The target is a DUF29 domain-containing protein from Microcystis, possibly a single domain of it: METNLYEQDYYLWLEKTISLLENRQFSELDLENLIEEIKDMSRRERQKLESLLTKLLEHLLKLTYWQSKRDYNKNKWRREILNFRIQIKRIISNKKDGTYNTNLASYLTEILEQCYEDACHLFVEGYGIDKRLLSATPMGAIDQILDENWFPEFLGED

The starting design is a 75-residue minibinder: GDEAYDEAMREVRRRLRSGELSPEEVVLAAIRLFLASMAGVTDPEAFADLVDSPEDVDLDEVIEGLRRQYRRRRQ

Modelled complex:
């Protein structure tokens, strides 16, 4: 059985890795697990974005299509939408200057159609809305979906 | 040079112990400091920026930077 410090004692692995980097001992670095650690960070970020975007889209669908509950819930759903937008922007924005991280912004565009399909599925199955009422495509591009000043209105939303 | 790099690494360790940086941020900061040093960066302010905003980077670029250093050492 092969033993791996990265899997057995992450904080010790971390301390050893910092020491090796500090001393420029690249030949002794656990390169395979360093790359895996960076890939894990990227996967976790992507998973957070997928979940948040799906929730955001689901709430936009509620505002657009759930007419019987809309007047009562409108302000609550708008606050939840704002919160999801804030969380997404926090993840994709560079801390230093507030510009969007190009790769994360591109990723949102890449997953938009799948997240929309998932949101529609959750909406239809969860609330019994007729699937035929829903637009076949997302209500807009990522820039519009994240725009804090934009909310969908009646049916026919683009 | 070396002194600015060593000082930045000490600051990364301090922020790990204080909780100002998460373990993930520490790994990323340390790698980015190392890659910058190998690229010839000596500016203390450049190193300070890496410590302050370790996540302001394309993660694929970090992976490629590590792979590039590995190829150089092997040859």
């Amino acid at each position: 059985m092969e033993t791996n410090l990265y899997e057995q004692d992450y904080y010790l692995w971390l301390e050893k890795t910092i020491s090796l980097l500090e001393n420029r001992q690249f030949s002794e670095l656990d390169l395979e697990n360093l790359i895996e650690e960076i890939k894990d960070m990227s996967r976790r970020e992507r998973q957070k974005l997928e979940s948040l975007l799906t929730k955001l889209l689901e709430h936009l669908l509620k505002l657009t299509y759930w007419q019987s509950k809309r007047d009562y819930n409108k302000n609550k759903w708008r606050r939840e939408i704002l919160n999801f937008r804030i969380q997404i922007k926090r993840i994709i924005s560079n801390k230093k200057d507030g510009t969007y991280n190009t790769n994360l912004a591109s990723y949102l565009t890449e997953i938009l159609e799948q997240c929309y399909e998932d949101a529609c599925h959750l909406f239809v199955e969860g609330y019994g809305i007729d699937k035929r009422l829903l637009s076949a495509t997302p209500m807009g591009a990522i820039d519009q979906i994240l725009d804090e000043n934009w909310f969908p209105e009646f049916l026919g939303e683009d | 040079g070396d002194e600015a790099y060593d000082e930045a690494m000490r600051e990364v360790r301090r922020r790990l112990r204080s909780g100002e940086l998460s373990p993930e941020e520490v790994v990323l900061a340390a790698i980015r400091l190392f890659l910058a040093s190998m690229a010839g960066v000596t500016d203390p302010e450049a190193f300070a920026d890496l410590v302050d905003s370790p996540e302001d980077v394309d993660l694929d670029e970090v992976i490629e930077g590590l792979r590039r250093q590995y190829r150089r050492r092997r040859q």

The site is a largely helical surface where target L14, I18, L21, F26, L31, L34, I35, I38 and M41 form a hydrophobic stretch. Target E15, E22 and R24 meet binder helix 1, while target K95 and K96 lie near the binder loop between helices 3 and 4. All structures and outcomes here reflect a computer model's reading of the interface, and none is measured.

Each trial alters the working design, the best binder so far. Residues belong to the binder unless marked as the target's.

## Trial 1: Helices 2 and 4

What do the replacements E24W and Y70L do?

Prediction: Predicted affinity rises, and both enter the working design. E24 forms a salt bridge with target R44 but sits near the like charge of target E37. W24 gives up the bridge, removes that repulsion and lies against target L14 as well as M41. L70 keeps target L31 and adds target E32. Either replacement could be responsible.

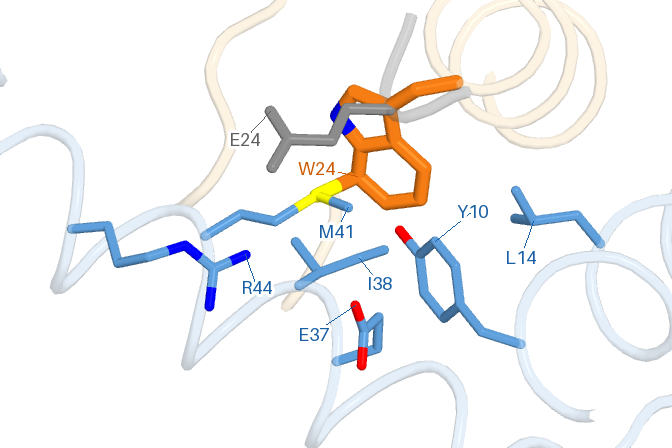
E24W near target L14, E37, M41 and R44, with the old side chain gray, the new one orange and target residues blue. In every panel, a dashed line is a polar contact in that particular model; only those that persist from model to model count as bonds in the text.

## Trial 2: Two charges

How does the binder fare with W24D and I63R?

Prediction: Predicted affinity holds about level, and neither is kept. D24 restores both the bridge to target R44 and the repulsion from target E37. R63 retains target I38 and K39 and reaches I35, so the replacements may offset each other.

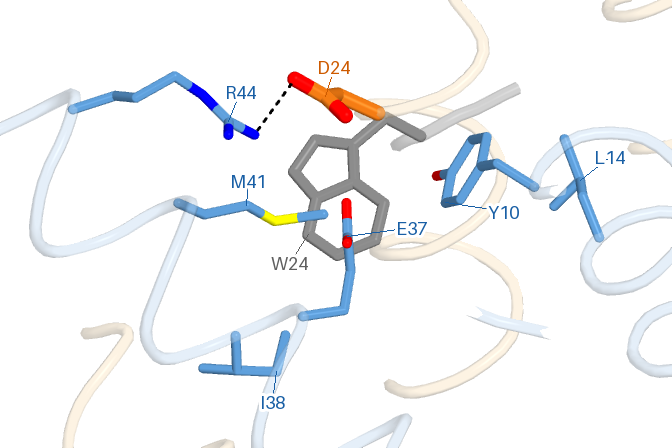
W24D beside target L14, E37, M41 and R44.

## Trial 3: Polar side chains

What follows from S53N and Q69E?

Prediction: The pair brings a predicted gain and is carried forward. In the loop, N53 rests against target K96, which serine only grazes. Position 69 in helix 4 still just brushes target L31. Elsewhere, W24 gains a hydrogen bond to target Y10 and contact with target W13, and L28 meets target I38. Better overall seating may explain the result.

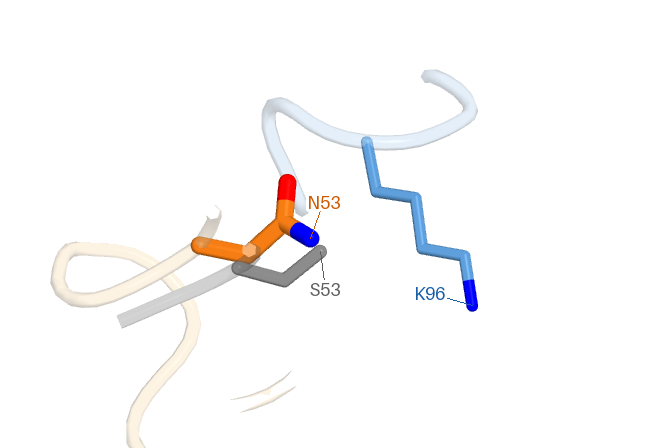
S53N next to target K96.

## Trial 4: The start of helix 1

Do D2Q and Y5M make a difference?

Prediction: There is little predicted change, so the working design stands. Q2 draws away from target R24. M5 keeps target F26 but loses tyrosine's contact with target R24 and its hydrogen bond to the target L21 backbone. New contact between D6 and target R24 may compensate.

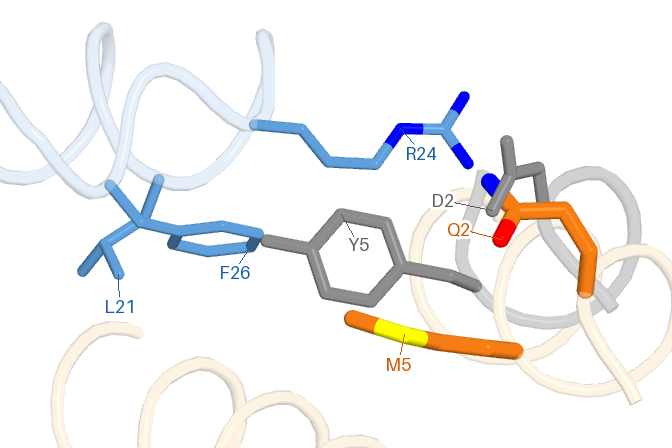
Y5M and D2Q with target L21, R24 and F26.

## Trial 5: Two aspartates

What happens with D6Y and D56Q?

Prediction: Predicted affinity falls sharply, and both are dropped. Y6 touches target R24 but cannot make aspartate's salt bridge. Q56 stays against target K95 while losing the hydrogen bonds to the target K95 and K96 backbone. Short acidic side chains plausibly suit both sites.

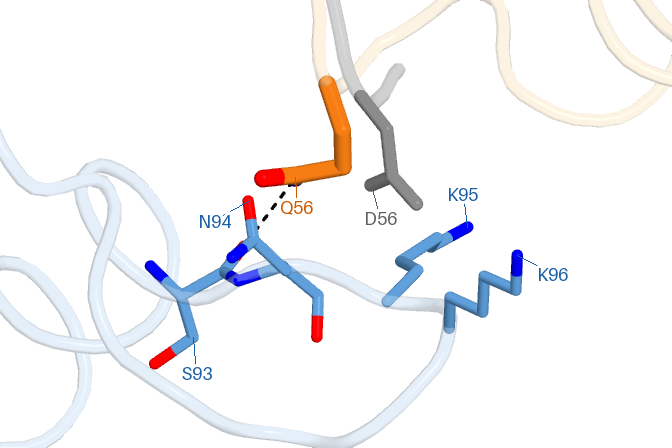
D56Q beside target S93, N94, K95 and K96.

## Trial 6: Helices 1 and 2

Where do R13K and L28E lead?

Prediction: They produce a large predicted loss and are discarded. R13 bridges target E15 and E22, and L28 contacts target I38. Neither new residue holds a lasting contact, and the binder shifts. Lysine lacks arginine's broad hydrogen-bonding group, and glutamate probably suits a hydrophobic neighbour poorly.

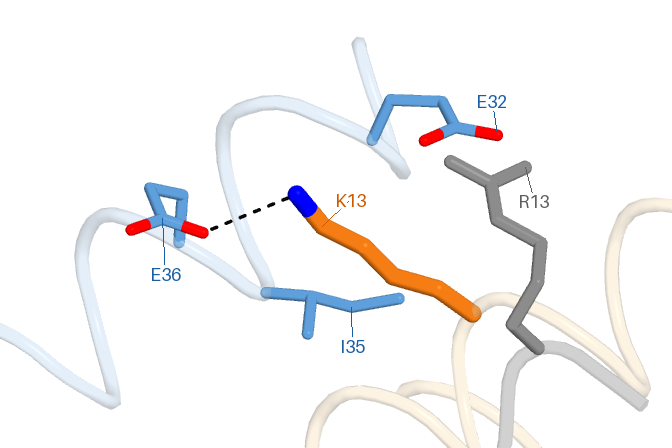
R13K with target E32, I35 and E36, the earlier binder overlaid on the variant's pose.

## Trial 7: Side-chain size

How do A30V and E55D compare with the working design?

Prediction: The variant is inferior by the score and is set aside. V30 still meets target L21, and the shorter D55 keeps the salt bridge to target K95 with less packing. W24 loses target Y10 and W13, perhaps because valine's bulk nudges helix 2.

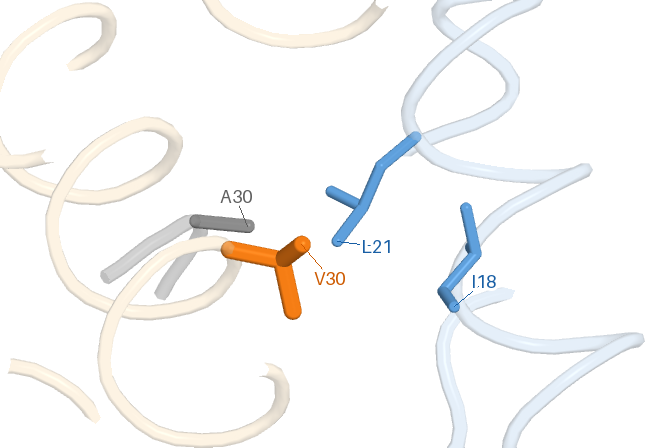
A30V near target I18 and L21.

## Trial 8: Two tyrosines

What is the effect of F34Y and D56Y?

Prediction: Predicted affinity decreases, so neither stays. Y34 keeps phenylalanine's contacts with target L21, F26 and L29. Y56 touches target N94 but loses aspartate's hydrogen bonds to the target backbone. That is the more visible cost, though the hydroxyl of Y34 may also matter.

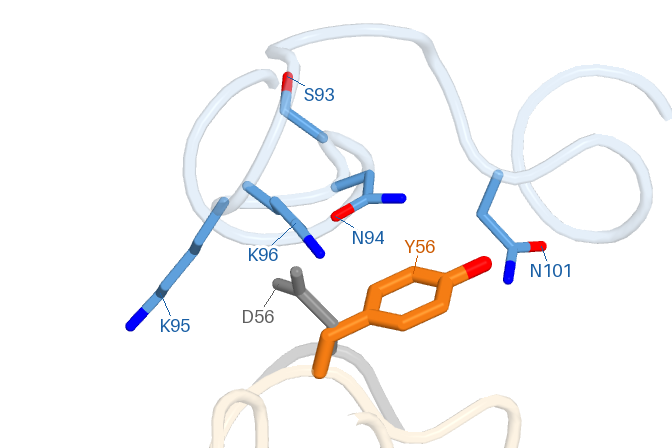
D56Y with target N94, K95, K96 and N101.

## Trial 9: Along the loop

What comes of N53Q and D58H?

Prediction: The result is a predicted loss, and the working design is unchanged. Q53 still lies against target K96. D58 hydrogen-bonds to target N101 and N103, whereas H58 keeps only the former bond, suggesting that a carboxylate spans these amides better.

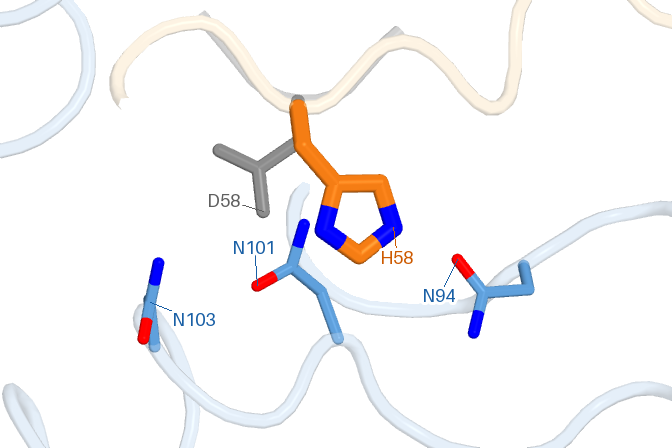
D58H near target N94, N101 and N103.

## Trial 10: Positions 53 and 66

What if N53Q comes with L66D?

Prediction: This variant is far inferior by the score and is rejected. It cannot be placed reliably on the target, so its contacts are unknown. L66 normally sits against target L34 and I35, where burying a charge is probably costly.

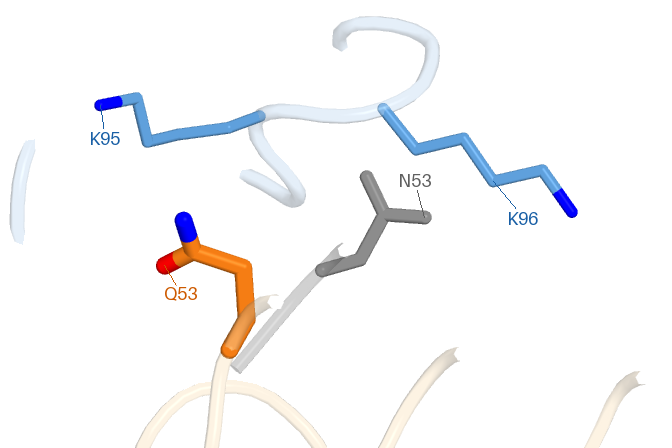
N53Q with target K95 and K96, the variant overlaid on the working design's pose.

## Trial 11: Positions 53 and 60

How does the interface respond to N53D and D60K?

Prediction: Predicted affinity decreases steeply, and neither is retained. D53 now touches target K95 and bonds to the target K96 backbone. K60 loses aspartate's hydrogen bond to target S42 and salt bridge to target R46, which probably repels lysine. W24 also parts from target Y10 and W13.

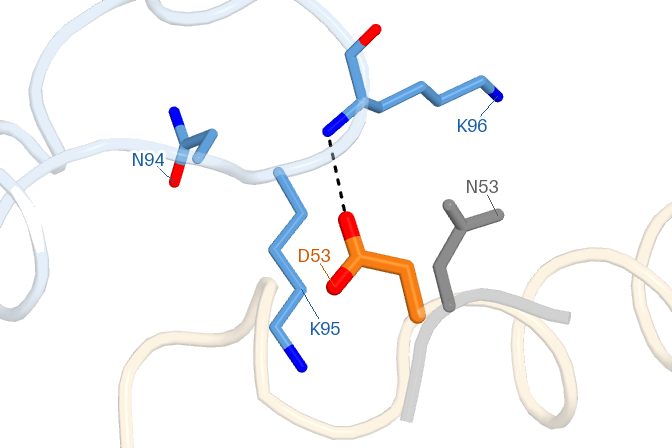
N53D beside target N94, K95 and K96.

## Trial 12: Positions 24 and 56

What do W24L and D56Y bring?

Prediction: They bring a predicted loss and are left behind. Leucine retains target E37 and M41 but misses target Y10, W13 and L14, all reached by tryptophan. Y56 meets target R90 and K95 without aspartate's backbone bonds. Both changes may contribute.

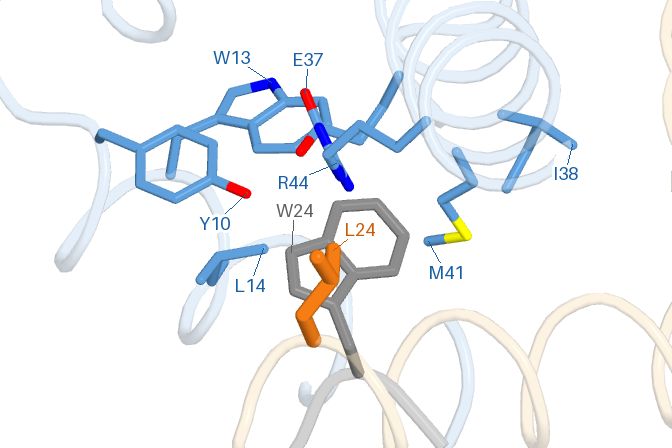
W24L among target Y10, W13, L14, E37 and M41.

## Trial 13: Helices 3 and 4

How do D49Y and R73N perform?

Prediction: Predicted affinity falls, and the pair is dropped. Y49 touches target K96 without the former salt bridge. R73 hydrogen-bonds to the backbone of target F26, S27 and L29. Asparagine seems too short for this and only skims target F26 and L31.

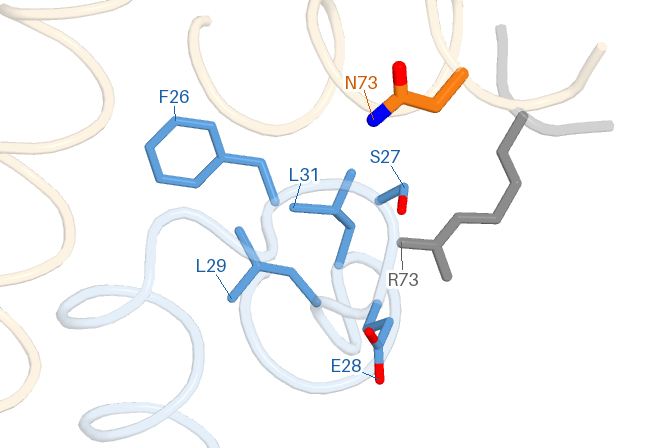
R73N near target F26, S27, L29 and L31.

## Trial 14: Positions 24 and 70

What happens when W24D accompanies L70Y?

Prediction: A large predicted loss rules the pair out. D24 bridges to target R44 but gives up target Y10, W13 and L14. Y70 trades target E32 and I35 for F26. W24D is tolerated in trial 2, so its cost may depend on its partner replacement or on the wider contacts W24 has since acquired.

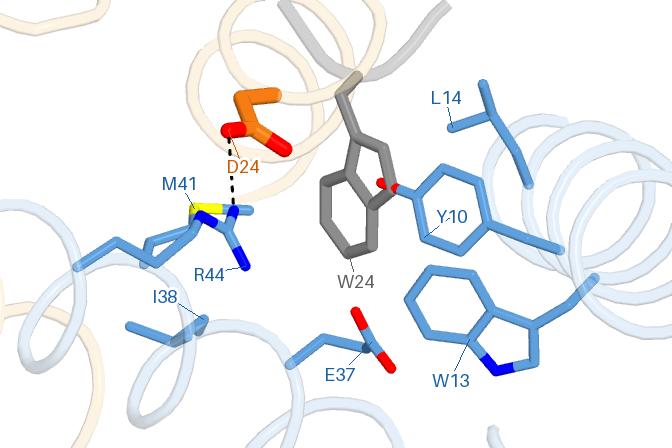
W24D with target Y10, W13, L14, M41 and R44.

## Trial 15: Two hydroxyl groups

Where do W24Y and I63S leave the binder?

Prediction: It is inferior by the score, so neither is adopted. Though aromatic, Y24 keeps only target M41 among tryptophan's partners. S63 makes faint contact with target I35 and I38, whereas isoleucine rests on target I38 and K39. Reduced hydrophobic coverage is a likely cause.

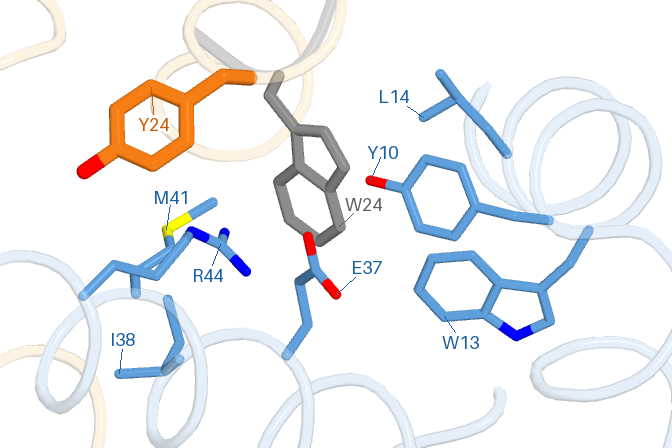
W24Y among target Y10, W13, L14 and M41.

## Trial 16: Two isoleucines

Do M38I and V62I change the picture?

Prediction: Predicted affinity is roughly unchanged, and the working design stays. In helix 2, I38 loses methionine's contact with target F26. In helix 4, I62 meets target I38 as valine does. Both positions appear to allow some hydrophobic variation.

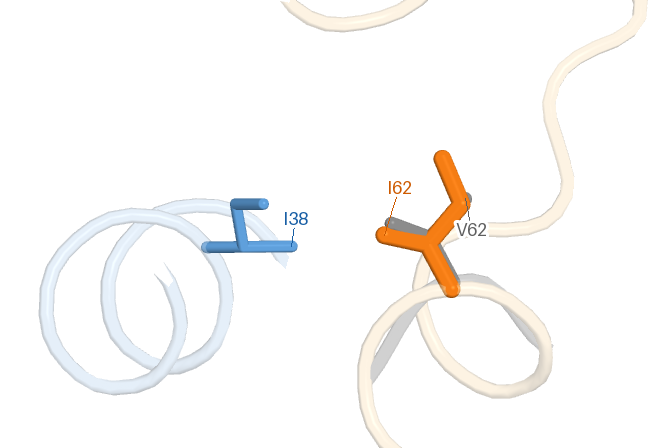
V62I beside target I38.

## Trial 17: Positions 28 and 73

What results from L28E with R73K?

Prediction: Predicted affinity falls greatly, and both are discarded. No dependable bound arrangement emerges, so new contacts cannot explain this. Glutamate would put a charge beside target I38 in place of leucine, and lysine may not reproduce arginine's backbone bonds.

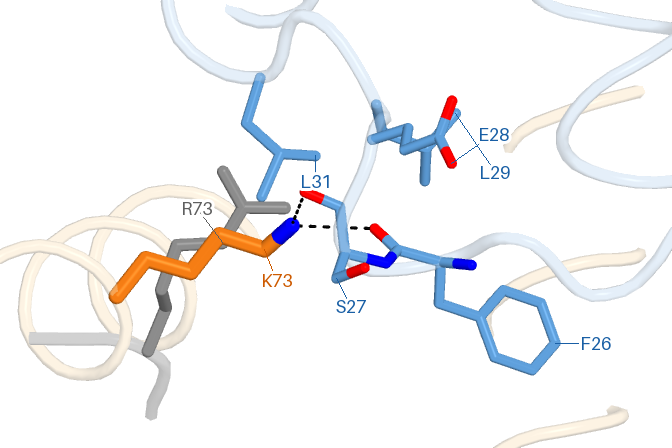
R73K with target F26, S27, L29 and L31, the variant overlaid on the working design's pose.

## Trial 18: The start of helix 4

How do L59V and V62N fare?

Prediction: The predicted loss is large, and neither is kept. L59 covers target I38, M41 and S42, but valine reaches only the last. Polar N62 scarcely meets target I38, and W24 loses target Y10 and W13. Looser packing here may unsettle the wider interface.

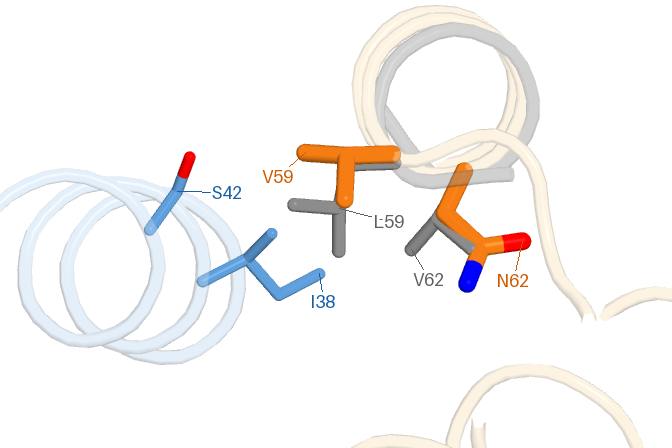
L59V and V62N with target I38 and S42, the earlier binder overlaid on the variant's pose.

## The design and its target

The best design carries E24W, S53N, Q69E and Y70L: GDEAYDEAMREVRRRLRSGELSPWEVVLAAIRLFLASMAGVTDPEAFADLVDNPEDVDLDEVIEGLRRELRRRRQ

It is far superior to the start by the score, and its interface is predicted with confidence.

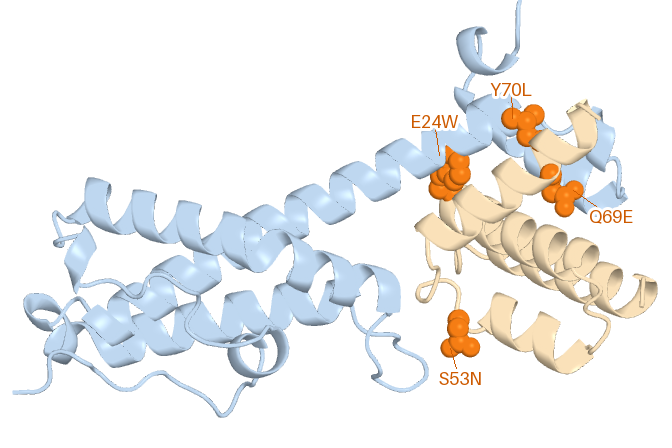
The final complex, with the target pale blue, the binder pale orange and side chains that differ from the start as orange spheres.

Because replacements come in pairs, the needs of single positions remain inferences. The predictions favor a hydrophobic centre: tryptophan at 24 against target Y10, W13, L14 and M41, and nonpolar side chains at 28, 59, 62, 63, 66 and 70 along the target helix from L31 to S42.

Around this centre, they favor well-matched polar groups. Arginine at 13 pairs with target E15 and E22, and arginine at 73 reaches the target backbone. Aspartates at 6, 49 and 60 face target R24, K96 and R46, respectively. N53, D56 and D58 fit the target stretch from N94 to N103.

Positions 2, 5 and 38 appear more tolerant. The predictions favor keeping charge away from 28 and 66, and avoiding smaller side chains at 59, polar ones at 62, bulky ones at 56 and a positive charge at 60.